The target is an HTH iclR-type domain-containing protein.

Target sequence: MQKRIKIKLLRIFDILKSNGPMHVRGIARFTSIHPATVSSIVSRLGHFFETENVELMPEIKVKVIRLKDPNVNIEDVERYIEVKKQIRNV

Starting binder sequence: NFSDKELFNLIFKPLYEAMNEEGLSKKQKLKVVDYILEGLGFNRLRKVAKAAKKAKTKEEAMKVIKEQPFYKELMKFMESDEFKELLEKVKKEN

Co-folded model of the target and the binder:
Amino acid sequence: MQKRIKIKLLRIFDILKSNGPMHVRGIARFTSIHPATVSSIVSRLGHFFETENVELMPEIKVKVIRLKDPNVNIEDVERYIEVKKQIRNV
Amino acid sequence: NFSDKELFNLIFKPLYEAMNEEGLSKKQKLKVVDYILEGLGFNRLRKVAKAAKKAKTKEEAMKVIKEQPFYKELMKFMESDEFKELLEKVKKEN
């Protein structure tokens, strides 16, 4: 895993462990990561996250993200990526 | 007895009505909501819904909702100059 992505992932994990479920822009603000980058990381590593579109009022939904396992660590992600490399032909 | 969706709609009804009175588009409303959630926190919003979920009527649910810190802070924010400035900013940004 690239060092820059690893640092960003650690920040996302830390904020979600500390605050529980958060909407994308909340994560972006607390981590100082661009919202598009937060969304990209969560999508690429979707195995570790749950996402839900939560309707707060008519036609107004927010995308909320949480950790599937609140005890996840970087080693879990690195192991997952290694397994994906062995079977990846996407 | 209430779904999360029903409870969120009750919690945000004053904000939704205010944004509609200002004529905000869907995109503009989302910017306002995002700003508010950044400040107040989605987890605190969830606590309100959880506390009110046991209610049997809308009246009972609103009584519980009004006691919660998230709701009190939301109402206080909506009375503030910061909220008025947010609405004007969002309207100019389209």
């Amino acid at each position: 895993m690239q060092k820059r992505i690893k640092i960003k992932l650690l920040r996302i994990f830390d904020i979600l462990k500390s605050n529980g479920p958060m909407h994308v822009r909340g994560i972006a603000r607390f981590t100082s990561i661009h919202p598009a980058t937060v969304s990209s990381i969560v999508s690429r590593l979707g195995h570790f996250f749950e996402t839900e579109n939560v309707e707060l009022m008519p036609e107004i939904k927010v995308k909320v993200i949480r950790l599937k396992d609140p005890n996840v660590n970087i080693e879990d992600v690195e192991r997952y990526i290694e397994v994906k490399k062995q079977i990846r032909n996407v | 007895n209430f779904s999360d969706k029903e409870l969120f709609n009750l919690i945000f009804k004053p904000l939704y009505e205010a944004m509609n009175e200002e004529g905000l588009s869907k995109k503009q409303k989302l910017k306002v909501v995002d700003y508010i959630l950044e400040g107040l926190g989605f987890n605190r919003l969830r606590k309100v819904a959880k506390a009110a979920k046991k209610a049997k009527t809308k009246e009972e649910a609103m009584k519980v909702i009004k006691e919660q810190p998230f709701y009190k802070e939301l109402m206080k924010f909506m009375e503030s100059d910061e909220f008025k400035e947010l609405l004007e900013k969002v309207k100019k940004e389209n």

All structures and binding effects here are computed, and would need experiments to confirm them.

The first mutant is L37F, in the binder's second helix, and its modelled interface is less stable than that of the starting sequence. Leucine rests against the target's H23 and V62, while phenylalanine keeps V62 and trades H23 for L56. Nearby, binder V33 loses contact with target M57, so the ring may be too bulky to fit without disturbing its neighbors.

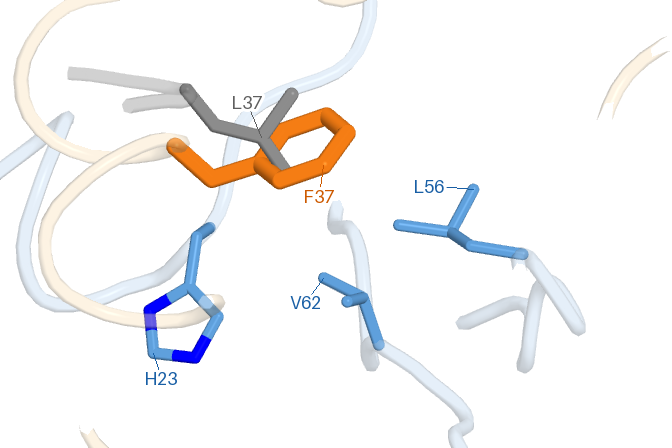
L37F beside target H23, L56 and V62, with the old side chain in gray, the new one in orange and target residues in blue. The close-ups each come from a single predicted structure, whose polar contacts are dashed; the discussion ignores those that don't recur across predictions.

The N43Q variant, altered in the third helix, is predicted to bind about as well as the parent sequence, the best design so far. Asparagine only grazes the target's N19 and P21, and glutamine only N19. A longer amide seems to matter little at this edge, and N43 stays.

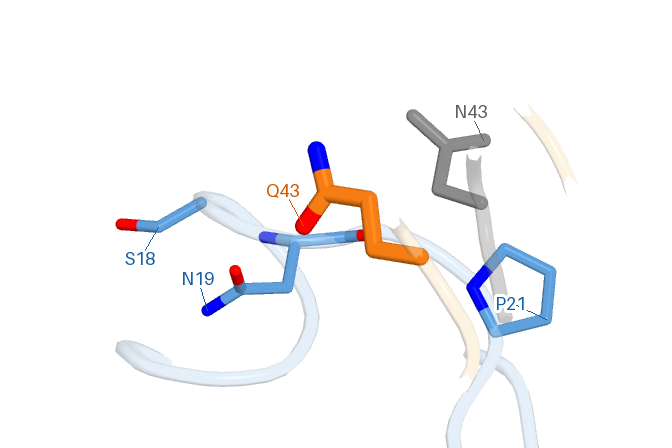
N43Q with target S18, N19 and P21.

With V33A+R46M, the complex is expected to be looser. Binder V33, in the second helix, lay against target M57 and I60, and R46, in the third, against P21. The mutant docks differently, with alanine at the target's I87 and methionine at R79. Shrinking the valine may weaken a hydrophobic anchor, but either substitution could be responsible.

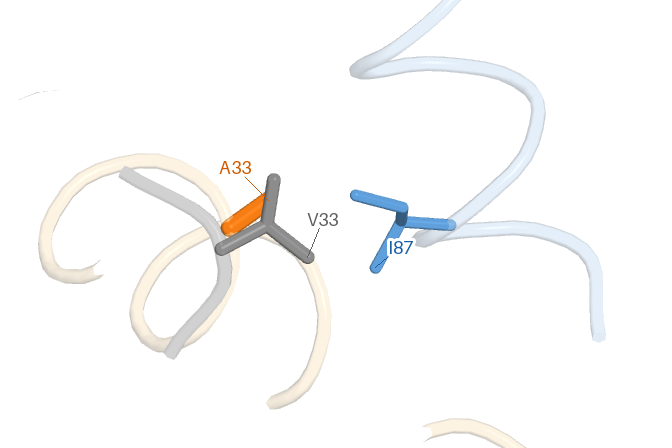
V33A near target I87, with the old binder overlaid on the new pose.

After E38L+F42R, the predicted interface is less stable. In the parent sequence, E38 on the second helix forms a salt bridge with target R29, and F42 on the third covers P21, V54 and V64. The binder now shifts, bringing leucine against target H23 and V64 and leaving arginine just within reach of N19. Putting a charge on a hydrophobic patch is a plausible cost, though it is not tested alone.

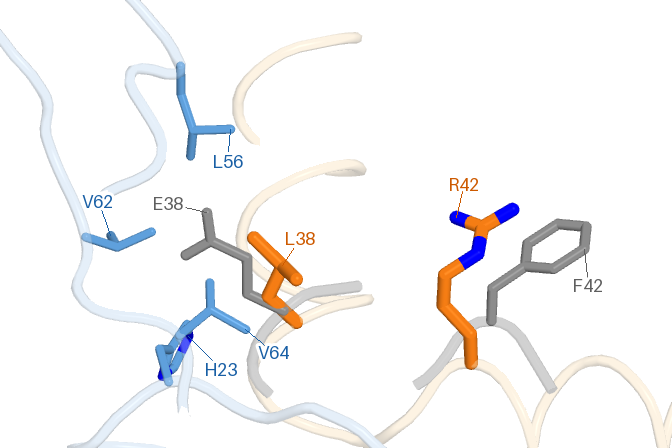
E38L+F42R with target H23, L56, V62 and V64, the old binder superimposed on the new pose.

The E38M variant is computed to bind about as well as the parent sequence. Methionine still lies along target R29 but cannot pair with its charge, which suggests that this salt bridge is dispensable. The substitution is not kept.

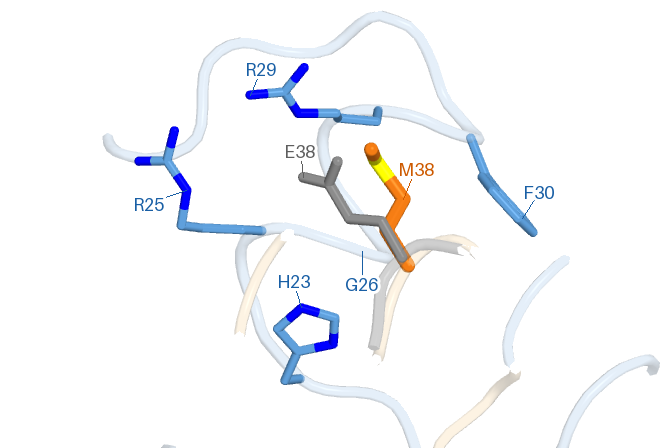
E38M among target H23, R25, G26, R29 and F30.

L45H, in the third helix, gives a complex predicted to hold less tightly. Both side chains merely brush target L56, so the direct contact explains little. Binder D34, E38 and F42 each lose some packing, despite new hydrogen bonds elsewhere. Perhaps the polar ring unsettles how the binder's helices sit together.

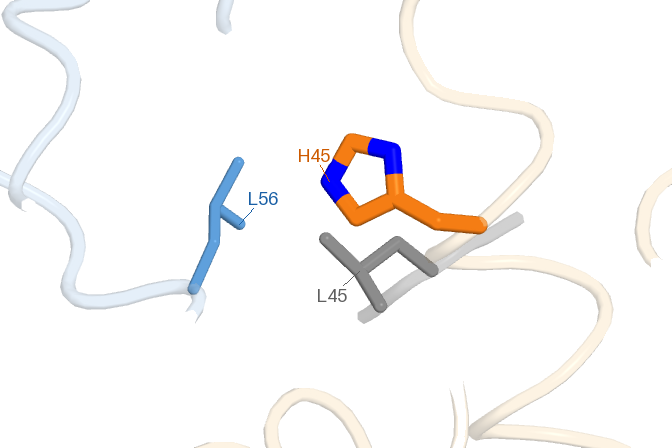
L45H next to target L56.

The interface after K26N is about as stable as before in the model. This second-helix lysine leans on target E59, whereas asparagine hydrogen bonds to it and touches I60. Binder N9 meanwhile loses its backbone hydrogen bond to target L56, possibly offsetting the gain, and K26 stays.

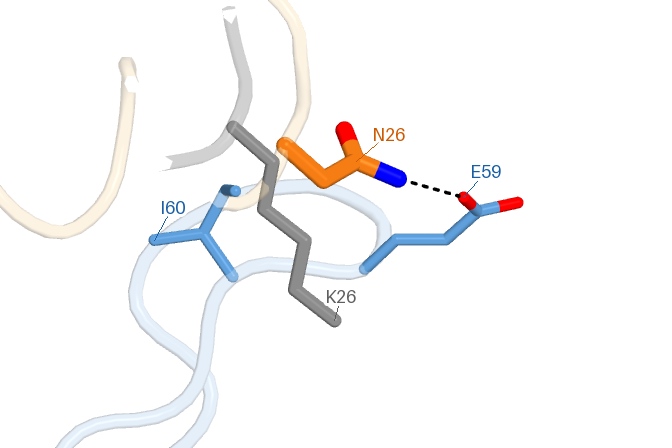
K26N with target E59 and I60.

The M19H variant, in the first helix, has roughly unchanged predicted binding. Histidine meets target M57 as methionine did, and binder L15 takes over from V33 in touching that residue. The position appears tolerant, but the parent sequence stands.

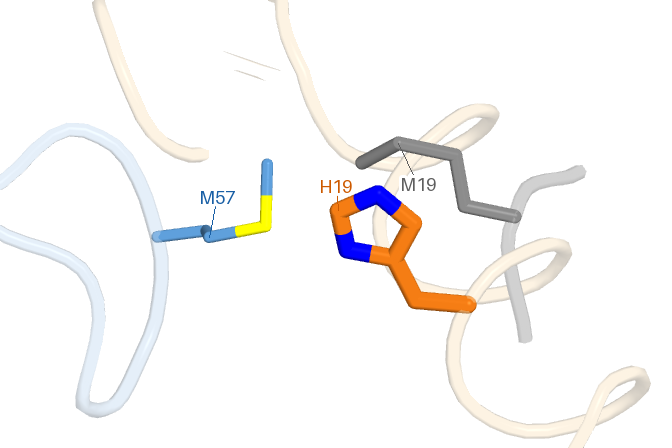
M19H beside target M57.

With N9H+Y16R, both in the first helix, the complex is predicted to be tighter, and this mutant becomes the parent sequence. Histidine gives up asparagine's backbone hydrogen bond to target L56, bonding to E55 and lying against M57 and P58. Arginine keeps tyrosine's contacts with M57 and P58 and adds a salt bridge to E59, as does binder K29. Both substitutions seem suited to a hydrophobic stretch flanked by acids, though their contributions cannot be separated.

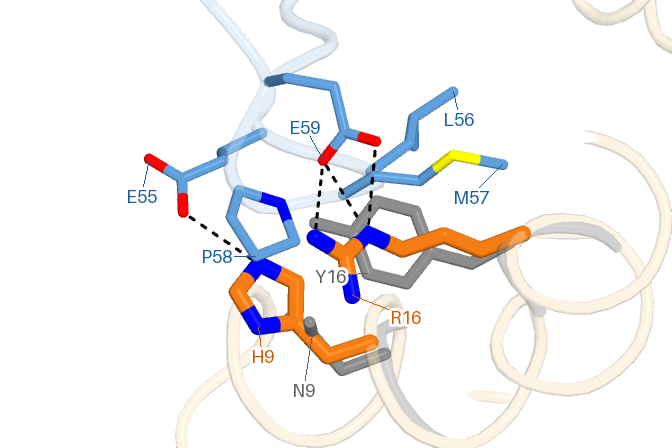
N9H+Y16R along target E55, L56, M57, P58 and E59.

F12W+M19L, also in the first helix, leaves the modelled interface about as stable as it was. Tryptophan covers target L56 and M57 as phenylalanine did, while leucine draws back from M57. Binder R16 loses its salt bridge to target E59, and binder K5 regains one to E55. The larger ring brings no evident benefit in this pairing, and neither substitution is kept.

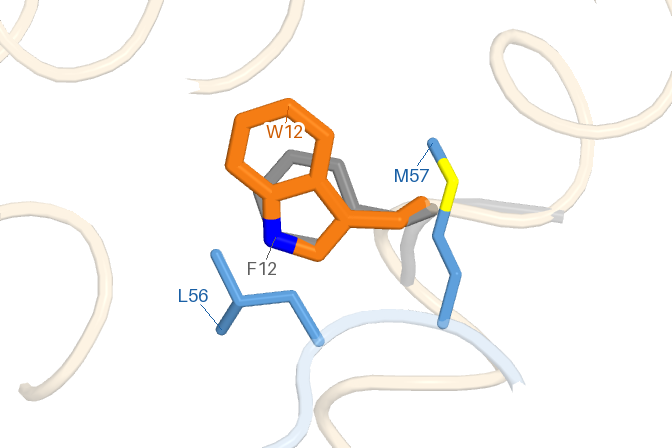
F12W against target L56 and M57.

The H9W variant is expected to bind worse. Tryptophan still contacts target E55, M57 and P58, but lacks histidine's hydrogen bond to E55, and binder R16 loses its hold on E59. A compact polar ring probably fits here better than a broad, greasy one.

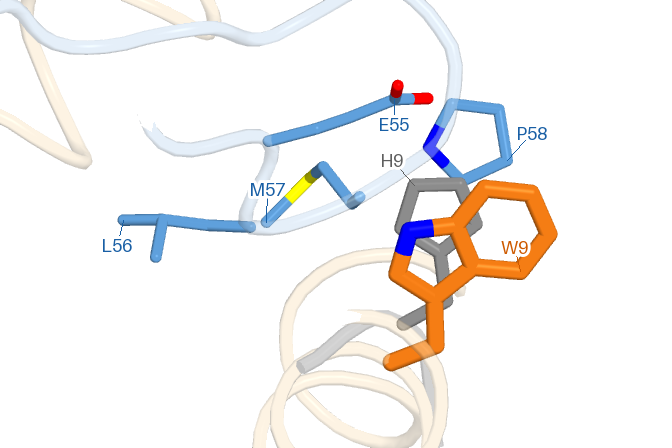
H9W with target E55, L56, M57 and P58.

R46E gives a tighter predicted complex and is carried forward. Arginine lay against target P21, whereas glutamate forms a salt bridge with R66, so the reversed charge likely complements this part of the target. Binder D34 and E38 also gain contacts with target H23. The gain comes even though R16's salt bridge to target E59 disappears, suggesting that this pairing is not essential.

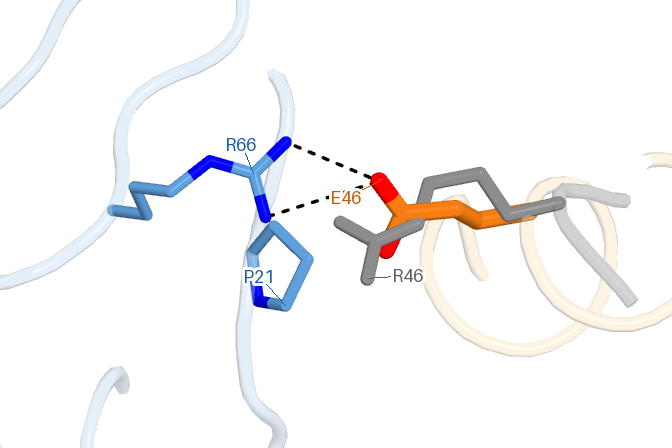
R46E with target P21 and R66.

After R16K+V33L, the interface is predicted to be far less stable. Lysine keeps target M57 but loses P58. Valine sat lightly among target L56, M57, I60 and V62, while leucine presses on L56 and M57, and binder D34 and E38 lose their new contacts with H23. The larger side chain may wedge the second helix out of place, although the lysine could share the blame.

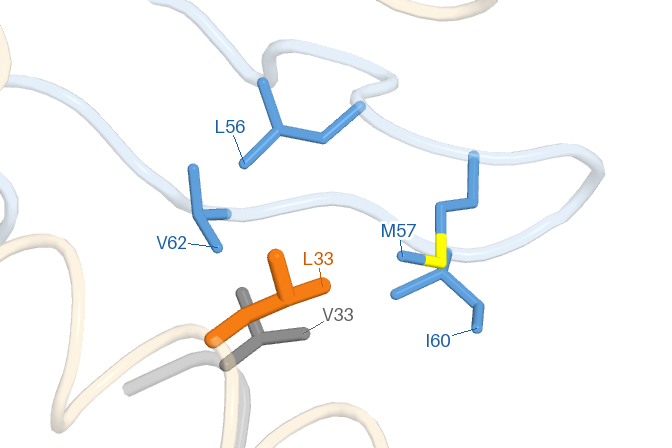
V33L among target L56, M57, I60 and V62.

The F8Y+E38D variant is computed to bind better and becomes the parent sequence. In the first helix, tyrosine keeps phenylalanine's contacts with target V54 and L56. Aspartate retains the salt bridge to target R29 and trades packing against H23, R25 and R29 for F30, while binder R16 pairs with E59 again. The shorter acid may sit more comfortably, but neither substitution can take sole credit.

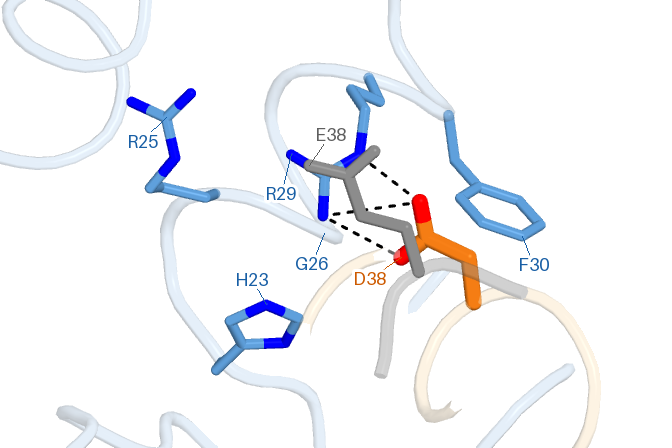
E38D with target H23, R25, G26, R29 and F30.

With L37W, the modelled complex is much weaker. Leucine rested on target H23, but the binder now docks elsewhere, with tryptophan against the target's H47, Y80 and V83. Together with L37F, this suggests that the original site has little room for an aromatic ring here.

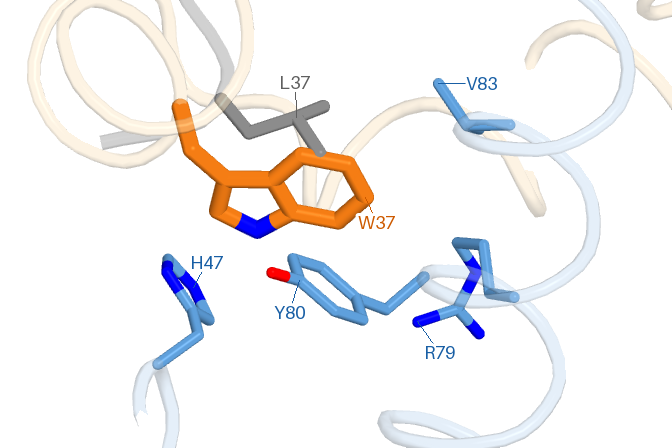
L37W near target H47, R79, Y80 and V83, with the old binder overlaid on the new pose.

The interface after L30M, in the second helix, is predicted to be more stable, and the substitution is kept. Leucine touched target I60, and methionine reaches both I60 and V62. Its long, flexible side chain plausibly covers this hydrophobic patch more fully.

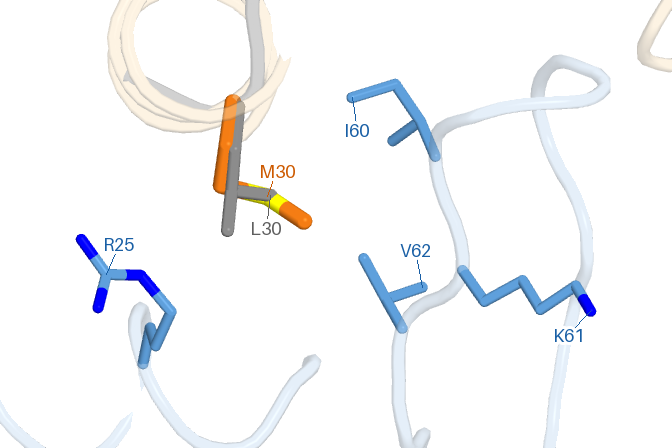
L30M with target R25, I60, K61 and V62.

The L15V+M30Q variant is expected to bind worse. Valine, in the first helix, nearly loses leucine's contact with target M57. Glutamine keeps target I60 and hydrogen bonds to the backbone of K61 but gives up V62, while binder D34 loses its bonds to H23 and R29. Both substitutions reduce hydrophobic contact, and the new polar contacts apparently do not compensate.

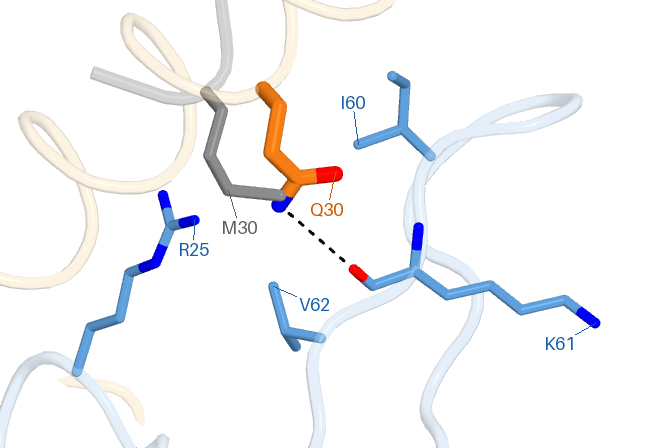
M30Q with target R25, I60, K61 and V62.

D34E, in the second helix, gives a far looser predicted complex. Aspartate hydrogen bonds to target H23 and forms salt bridges with R25 and R29. Glutamate still touches H23 but keeps only the R25 bridge, and binder M30 slips off target V62. With the charge unchanged, the extra methylene probably carries the carboxylate beyond the spot where these partners meet.

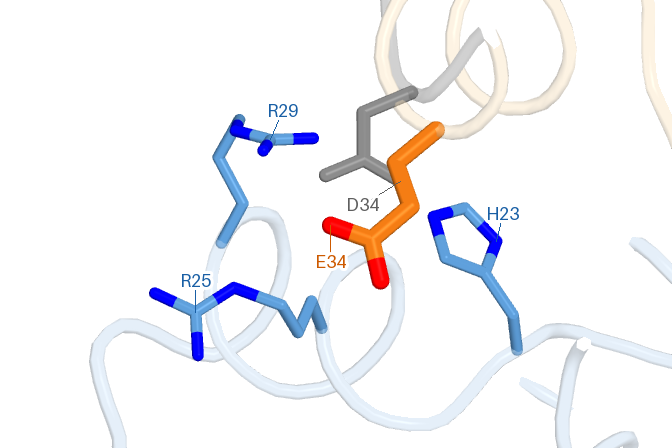
D34E with target H23, R25 and R29.

The best design carries F8Y+H9's parent substitution N9H, together with Y16R, L30M, E38D and R46E. It is predicted to bind far better than the starting sequence, and its modelled interface is confident.

Final binder sequence: NFSDKELYHLIFKPLREAMNEEGLSKKQKMKVVDYILDGLGFNRLEKVAKAAKKAKTKEEAMKVIKEQPFYKELMKFMESDEFKELLEKVKKEN

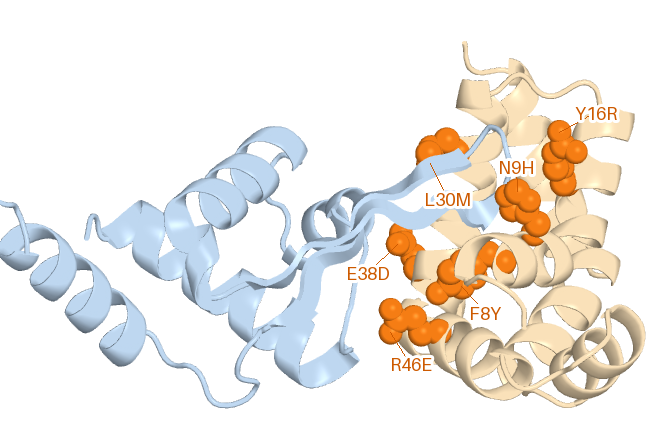
The final complex, with the target in pale blue, the binder in pale orange and side chains that differ from the start as orange spheres.

The predictions favor a binder that covers the target's hydrophobic stretch from V54 to V64 and matches the charges around it. On the binder's first helix, that means aromatics at 8 and 12 over target V54, L56 and M57, a compact hydrogen-bonding ring at 9 for E55, and leucine at 15 against M57. Arginine at 16 lies along target M57 and P58, within reach of E59.

On the second helix, they favor methionine at 30 for target I60 and V62, modest aliphatic side chains at 33 and 37, and above all aspartate at 34, facing H23, R25 and R29. Aspartate also suits 38, though charge seems less important there. The third helix does best with phenylalanine at 42 over target P21, V54 and V64, leucine at 45, and an acid at 46 for R66. Binder positions 19, 26 and 43 look more forgiving. The predictions argue against large rings at 9 or 37, a longer acid at 34, and polar replacements for well-placed hydrophobic side chains.